# Mutations in a minibinder against a Thermodesulfovibrio nucleotidyltransferase domain protein

The target was a polymerase beta nucleotidyltransferase domain-containing protein from Thermodesulfovibrio.

Target sequence: MKELIEKEKILSKIRDILIKYGNSIKFAYLFGSVAKGHSDEYSDIDIGIYFAENLSDEVKNSVRFEIMDTLEPYKVDICYLDSDDIDPEIFLEATDGIPIIINDEETLYDARIKYVHLFEELKSLA

Starting binder sequence: MSEEEKEFKEALKRLILSNSEAFIEFLASVRELAKEDEELKKFVNMPPEEMVKFLVKNLSSSTSEELKSFAKAILKRMRELGLVQ

Structure prediction before any mutation:
């Protein structure tokens, strides 16, 4: 029997993982259908993570795999919010979600301001 | 920091940190109010602390009716968004 996705259990599990990495995680969000309360047994769990500068891909992969392993059998989608080529709309959608952890408010403010301007610029070209 | 400044800072933080649609609408309003004035256009790129300093200074200042009018319009918009009383 498949259980419905429970948002608060998911948040608690992810938070417990991310806290262990300290300031390597600048901030992280739960977003998408689970965050909005529209989930079903087939819904992906969408997580956005903004990593600190100079982290190796190996460390980022370790965080991703630990989350995926902990949340089995749910399908987990990790969005790297620190990516230089992230879609501004995706960044804004993720950070409009539910905060899991916010260790660096200043970076979050600066990034949201940047991506709102980029999003508006792209919309004006359409 | 005064209680008024603290309230403005918290209101701007809530706006910037959540509800991208409201943030975009707020910025569009500010740009319309700034028109062609390059100094007023800088407001949209200020961090929250600087935005607060700008608002407090120009809501209480009588040195420029243009700046005072701009700050009043920003405050009105913040009230319309439910960010302040």
């Amino acid at each position: 029997m498949k259980e419905l996705i429970e948002k608060e259990k998911i948040l608690s599990k992810i938070r417990d993982i991310l806290i262990k990495y300290g300031n390597s995680i600048k901030f992280a969000y739960l977003f998408g259908s689970v965050a909005k309360g529209h989930s079903d047994e087939y819904s992906d769990i969408d997580i956005g993570i903004y990593f600190a500068e100079n982290l190796s891909d190996e460390v980022k992969n370790s965080v991703r795999f630990e989350i995926m392993d902990t949340l089995e059998p749910y399908k987990v989608d990790i969005c790297y919010l620190d990516s230089d080529d992230i879609d501004p709309e995706i960044f804004l959608e993720a950070t409009d979600g539910i905060p899991i952890i916010i260790n660096d408010e200043e970076t979050l403010y600066d990034a949201r301001i940047k991506y709102v301007h980029l999003f508006e610029e792209l919309k004006s070209l359409a | 920091m005064s209680e008024e400044e603290k309230e403005f800072k918290e209101a701007l933080k809530r706006l910037i940190l959540s509800n991208s649609e409201a943030f975009i609408e707020f910025l569009a309003s500010v740009r319309e109010l700034a028109k062609e004035d390059e100094e007023l256009k800088k407001f949209v790129n200020m961090p929250p602390e600087e935005m607060v300093k700008f608002l407090v200074k120009n809501l209480s200042s009588s040195t420029s009716e243009e700046l005072k009018s701009f700050a009043k319009a920003i405050l009105k918009r913040m009230r319309e968004l439910g960010l302040v009383q």

All structures were computed, and the effects on binding are predictions that have not been tested by experiment.

1. The binder mutations I16D, L17M and I24V together sharply decreased predicted affinity relative to the starting design, which remained the parent sequence. In the parent's first helix, I16 lay against target Y109 and I113, and L17 against target L108 and Y109. In its second helix, I24 met target V116, F119 and E120. The candidate could not be placed reliably on the target. Burying a charged aspartate in place of I16 was a plausible cause, but its effect could not be separated from the others.

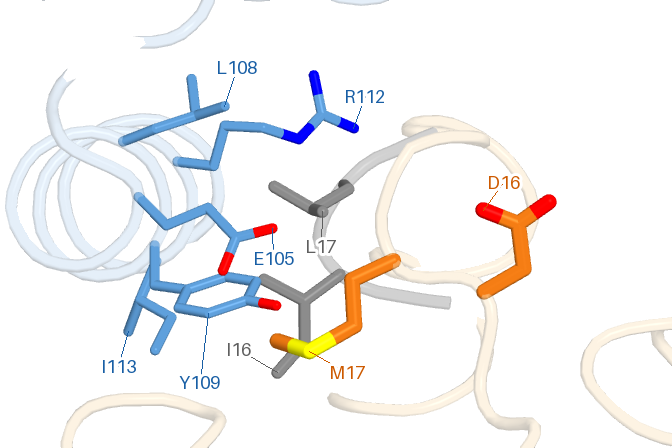
L17M and I16D laid onto the parent's pose, with old side chains in gray, new ones in orange and target E105, L108, Y109, R112 and I113 in blue. In every panel, a dashed line is a polar contact in that particular model; the text goes by what most predictions agree on, which may be fewer bonds.

2. L27G was predicted to destabilize the complex severely and was discarded. Binder L27, in the second helix, only grazed target V116, H117 and E120, yet the glycine candidate had no dependable binding mode. Such light contacts did not explain the size of the loss. Glycine lacks a side chain and favors helices poorly, so it may have weakened the binder's own fold.

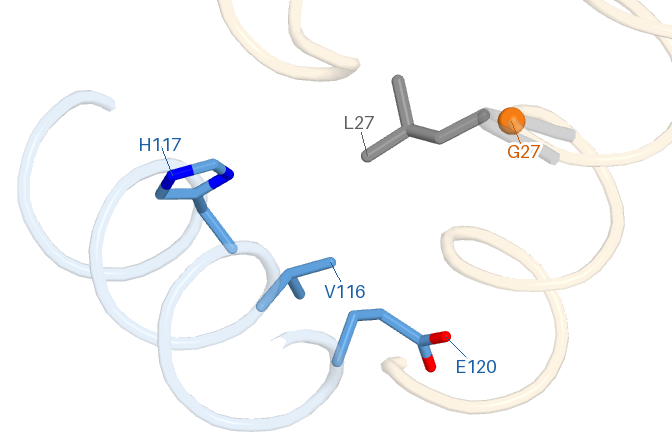
L27G beside target V116, H117 and E120.

3. With F23L, predicted affinity was essentially unchanged, and the parent sequence was kept. The binder's phenylalanine reached from the second helix to target I113 and V116, whereas leucine met only V116. A large aliphatic side chain apparently could stand in for the aromatic ring, and the contact with I113 seemed dispensable.

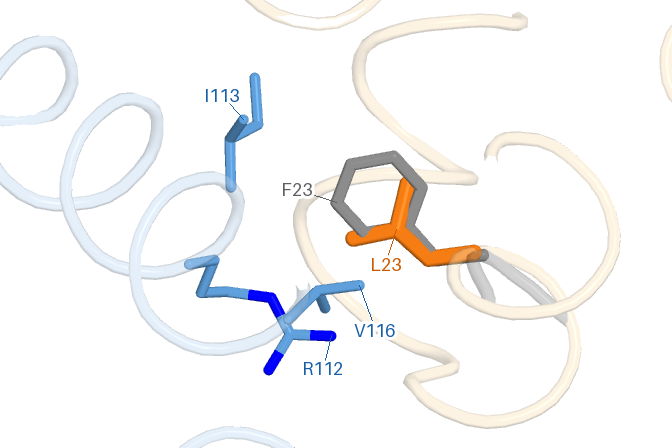
F23L with target R112, I113 and V116.

4. Combining K13A, I24K and M46F decreased predicted affinity, and none was retained. Binder K13, in the first helix, had formed a salt bridge with target E105 and rested against Y109, while the binder's loop residue M46 had no consistent target contact. The candidate's position on the target was uncertain. Alanine cannot form the salt bridge, and lysine at 24 would bring a charge toward the nonpolar target residues V116 and F119, so either could have contributed.

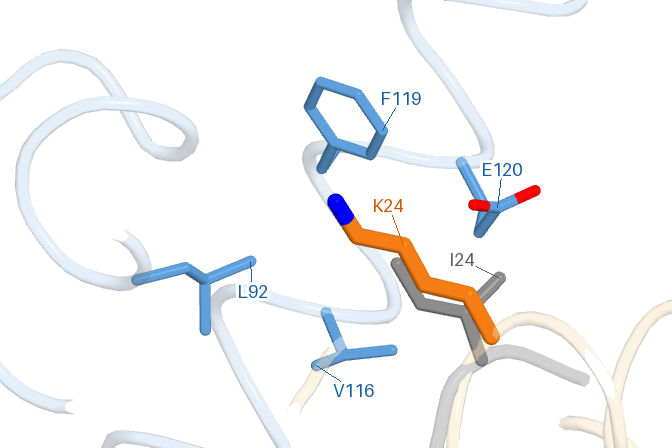
I24K near target L92, V116, F119 and E120.

5. The candidate carrying K13P, I16P and L27K showed a large decrease in predicted affinity and was rejected. Binder K13 and I16 had both contacted target Y109, and I16 also made a backbone hydrogen bond to target R112. No reliable complex emerged. Proline lacks the amide hydrogen needed within a helix, so the prolines probably distorted the first helix, although a contribution from L27K could not be excluded.

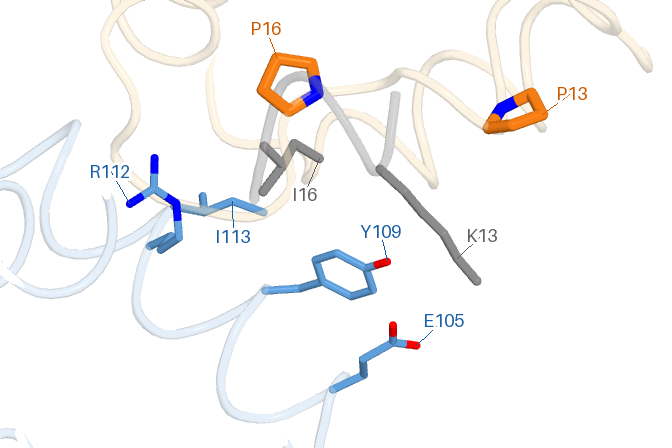
I16P and K13P superimposed on the parent's pose, with target E105, Y109, R112 and I113.

6. K13R increased predicted affinity and entered the parent sequence. Arginine preserved the lysine's salt bridge with target E105 and its packing against Y109, and it added a salt bridge with E106. Its longer reach and broad guanidinium group likely suited these adjacent glutamates. Binder F23 lost contact with target I113, which was consistent with the apparent dispensability of that contact in candidate 3.

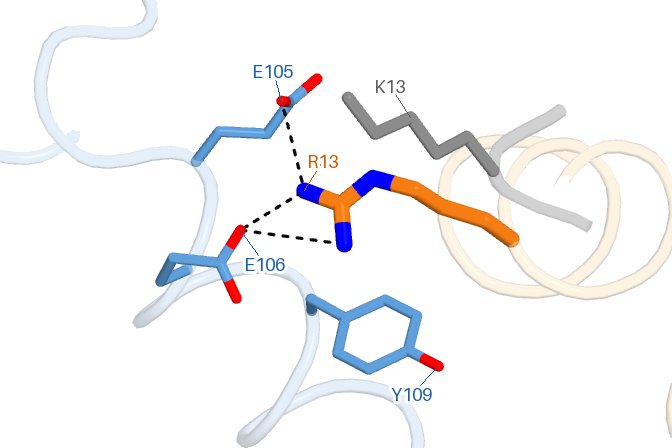
K13R with target E105, E106 and Y109.

7. Introduced into the new parent, S20Q was predicted to destabilize the complex greatly, so serine was kept. Binder S20, early in the second helix, sat against target L92 and engaged D96 through both backbone and side-chain hydrogen bonds. The glutamine candidate had no well-defined placement. Glutamine can also form hydrogen bonds, but it was probably too long to reproduce this close fit.

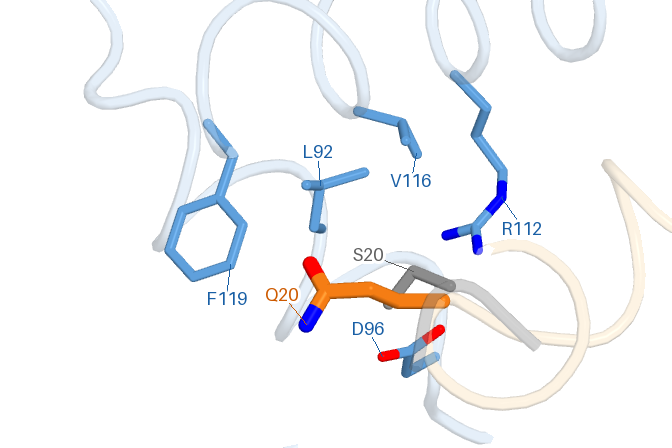
S20Q among target L92, D96, R112, V116 and F119.

8. S18L, I24V and P48H together caused a steep decrease in predicted affinity and were dropped. In the parent, S18 in the first helix lightly brushed target D96 and R112, I24 covered target V116, F119 and E120, and P48 in the third helix met target I113. The new contacts could not be assigned with confidence. I24V also appeared in candidate 1, and its shorter side chain may have packed less well, but it was never tested alone.

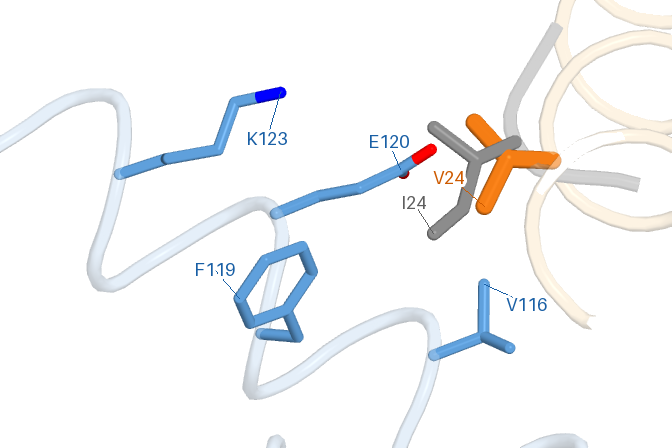
I24V with target V116, F119, E120 and K123.

9. F23V strongly decreased predicted affinity, leaving the parent sequence unchanged. Valine still touched target V116, as phenylalanine had, so the contacts alone did not account for the result. Leucine had been tolerated here in the earlier parent, which suggested that the smaller, β-branched valine either filled too little space or suited the helix less well.

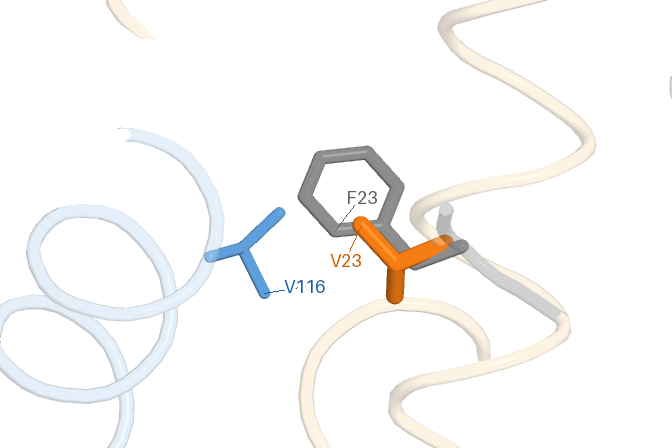
F23V beside target V116.

10. The combination of L17D, E21D and L27M was predicted to be highly destabilizing to the complex and was not adopted. Binder L17 had nestled against target E105, L108 and Y109, whereas binder E21 made only marginal contact with target D96, and binder L27 was similarly peripheral. Modeling gave no trustworthy arrangement of the candidate on the target. L17D, although not isolated, was the likeliest cause, since it would put a negative charge against nonpolar side chains and near a glutamate.

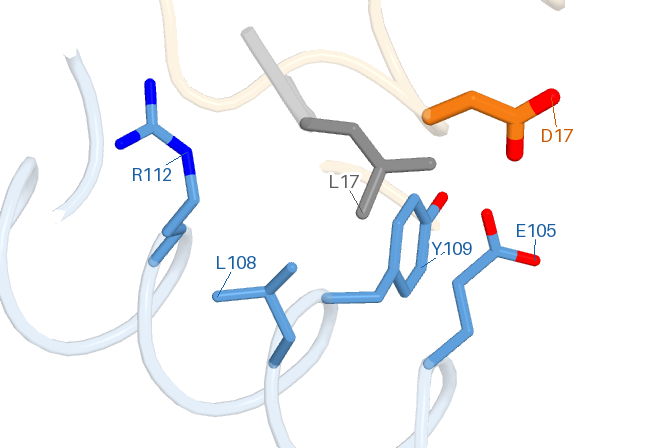
L17D overlaid on the parent's pose, with target E105, L108, Y109 and R112.

11. R31H produced a large decrease in predicted affinity, and arginine was retained. Binder R31, in the second helix, formed a salt bridge with target E120, while histidine made no persistent contact with the target. Histidine is shorter and mostly uncharged at neutral pH, so the position appeared to need reach and positive charge.

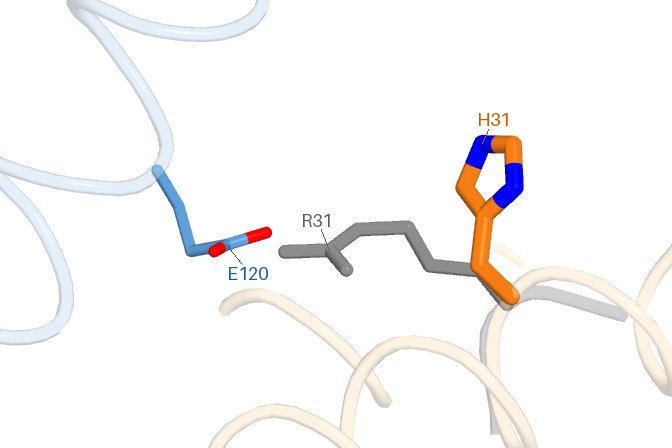
R31H with target E120.

12. F23S was predicted to destabilize the complex severely and was set aside. Binder F23 had leaned on target V116, and with serine the binding mode became uncertain. Taken with the leucine and valine candidates, this suggested a need for hydrophobic bulk at position 23, perhaps to support the binder's fold as well as to cover the target.

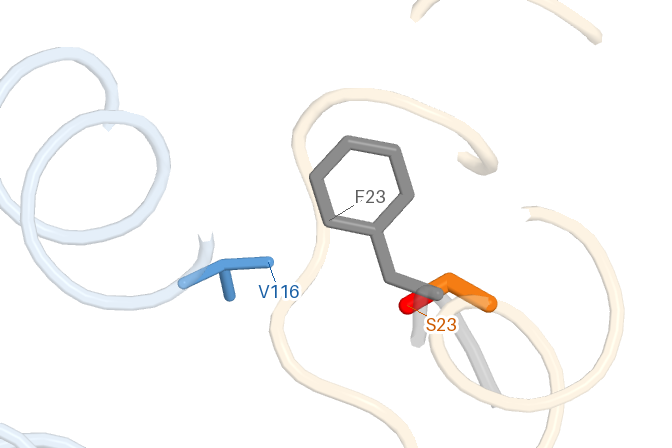
F23S laid onto the parent's pose next to target V116.

13. V56E was predicted to stabilize the complex and was carried forward alongside K13R. Binder V56, in the third helix, had no regular partner on the target, but glutamate formed a hydrogen bond with target Y109, presumably through the tyrosine hydroxyl. Elsewhere, binder F23 regained contact with target I113, binder P48 shifted from target I113 to H117, and binder E49 came to rest against I113. The gain may have reflected both the new bond and a better seating of the third helix.

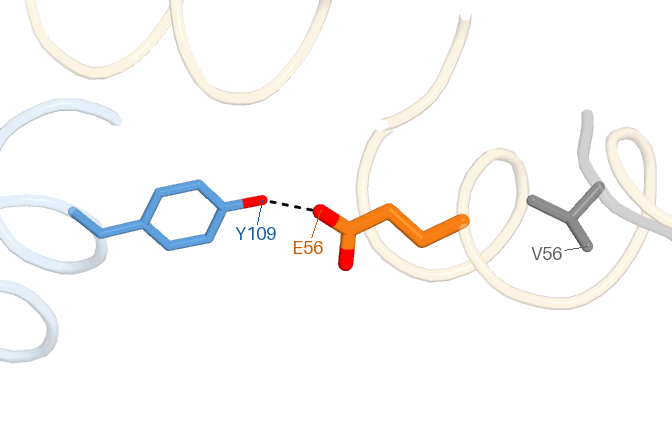
V56E with target Y109, showing the previous binder laid onto the new pose.

14. P48A decreased predicted affinity relative to the updated parent and was not kept. Alanine, like proline, lay against target H117, but the neighboring binder residue E49 lost its hydrogen bond to that histidine. The rigid proline near the start of the third helix may have helped to hold E49 in position.

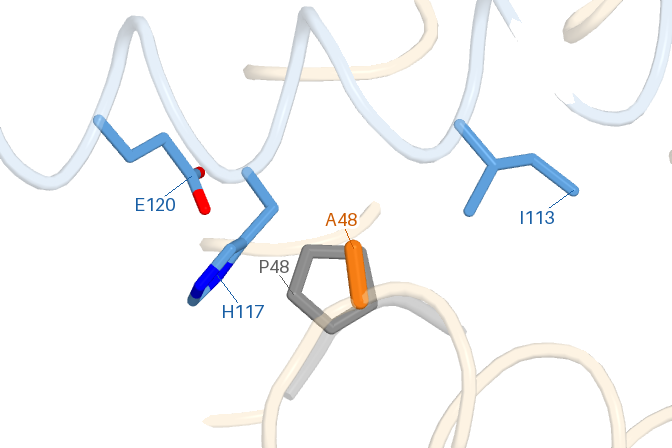
P48A near target I113, H117 and E120.

15. S18T, D37N and E39K jointly increased predicted affinity, and all three joined the parent sequence. Binder T18 only skimmed target D96 and R112, as serine had, and binder loop positions 37 and 39 made no sustained target contact before or after. The contacts therefore did not explain the gain. The loop mutations made the binder's net charge more positive, which might have suited the acidic residues at the site, but no single mutation could be credited.

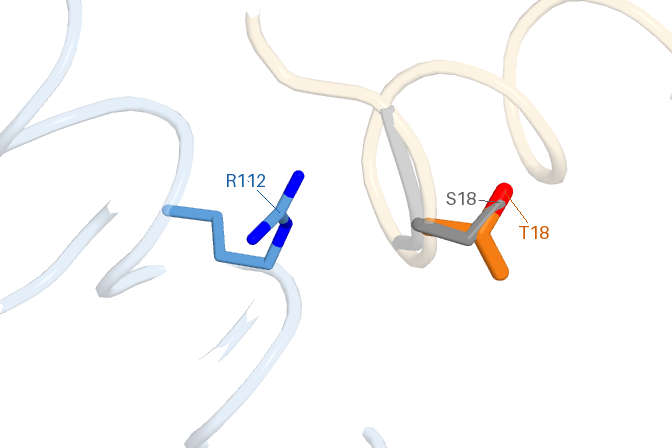
S18T beside target R112.

16. With I16V, P48A and M51L, predicted affinity decreased, so the parent sequence stood. Binder V16 kept the isoleucine's contacts with target Y109, I113 and R112, and neither residue at binder position 51, in the third helix, consistently reached the target. Binder E56 gained packing against target Y109, but the hydrogen bond from binder E49 to target H117 disappeared again. P48A alone had removed that bond and decreased predicted affinity in candidate 14, making it the most likely cause here.

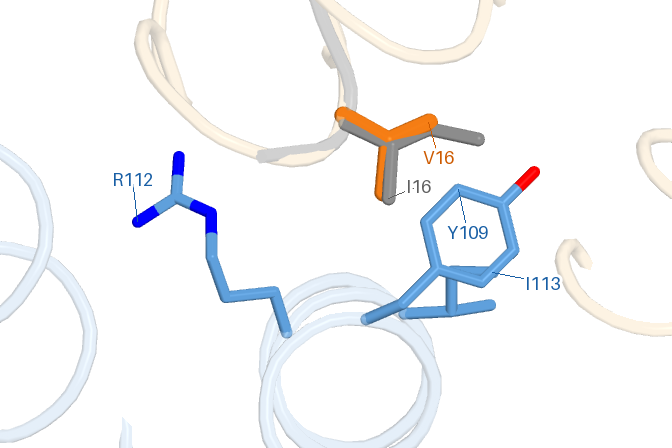
I16V with target Y109, R112 and I113.

17. I16V, L17S and E49Q together were predicted to destabilize the complex greatly and were rejected. Binder V16 again preserved its contacts, and binder Q49 kept both the packing against target I113 and H117 and the hydrogen bond to H117. Serine at 17 retained the backbone hydrogen bond to target R112 but lost the leucine's packing against E105, L108 and Y109. Binder R13 also lost its salt bridge with target E105, while binder V52 gained contact with target Y109. These changes pointed to L17S, although it was not tested separately.

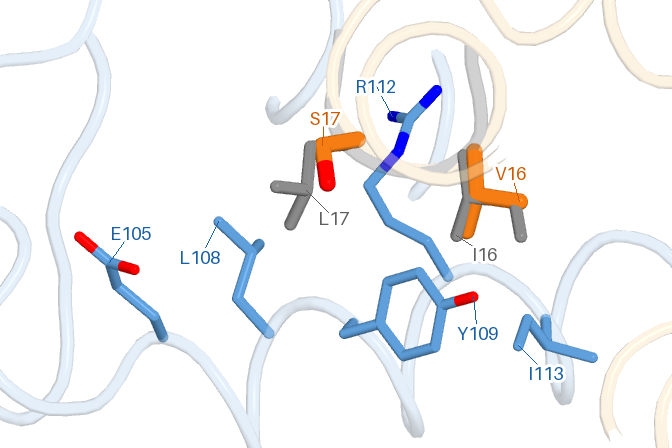
L17S and I16V with target E105, L108, Y109, R112 and I113.

The best design overall was candidate 15, which carried K13R, S18T, D37N, E39K and V56E. Its predicted affinity was far higher than that of the starting design, and its interface was modeled with confidence.

Final binder sequence: MSEEEKEFKEALRRLILTNSEAFIEFLASVRELAKENEKLKKFVNMPPEEMVKFLEKNLSSSTSEELKSFAKAILKRMRELGLVQ

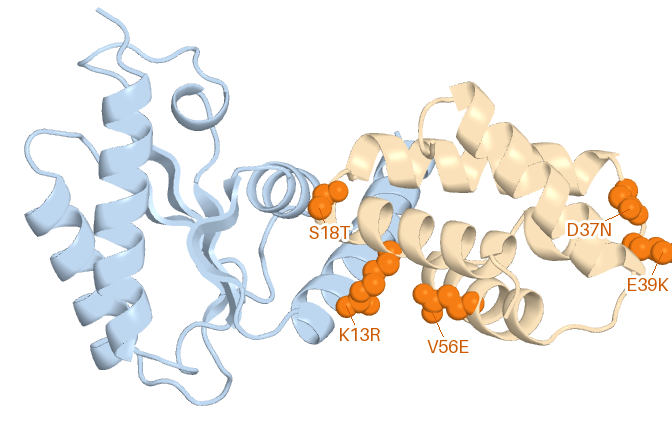
The final complex, with the target in pale blue, the binder in pale orange and the side chains that differ from the start as orange spheres.

Overall, the predictions favored hydrophobic binder side chains along the target helix that bears L108, Y109, I113, V116 and F119. These were isoleucine at binder positions 16 and 24, leucine at 17, and a bulky residue at 23, where phenylalanine and leucine performed alike. Around this patch, they favored arginine at 13 for target E105 and E106, arginine at 31 for target E120, and a compact serine at 20 for target D96. In the third helix, they favored glutamate at 56 as a hydrogen-bond acceptor for target Y109, and proline at 48 beside a residue at 49 able to bond with target H117.

The predictions argued against valine or serine at binder position 23, glutamine at 20, glycine at 27, histidine at 31 and alanine at 48. On the weaker evidence of combined mutations, they also disfavored prolines within the first helix and charged or small polar residues at the hydrophobic positions 16, 17 and 24.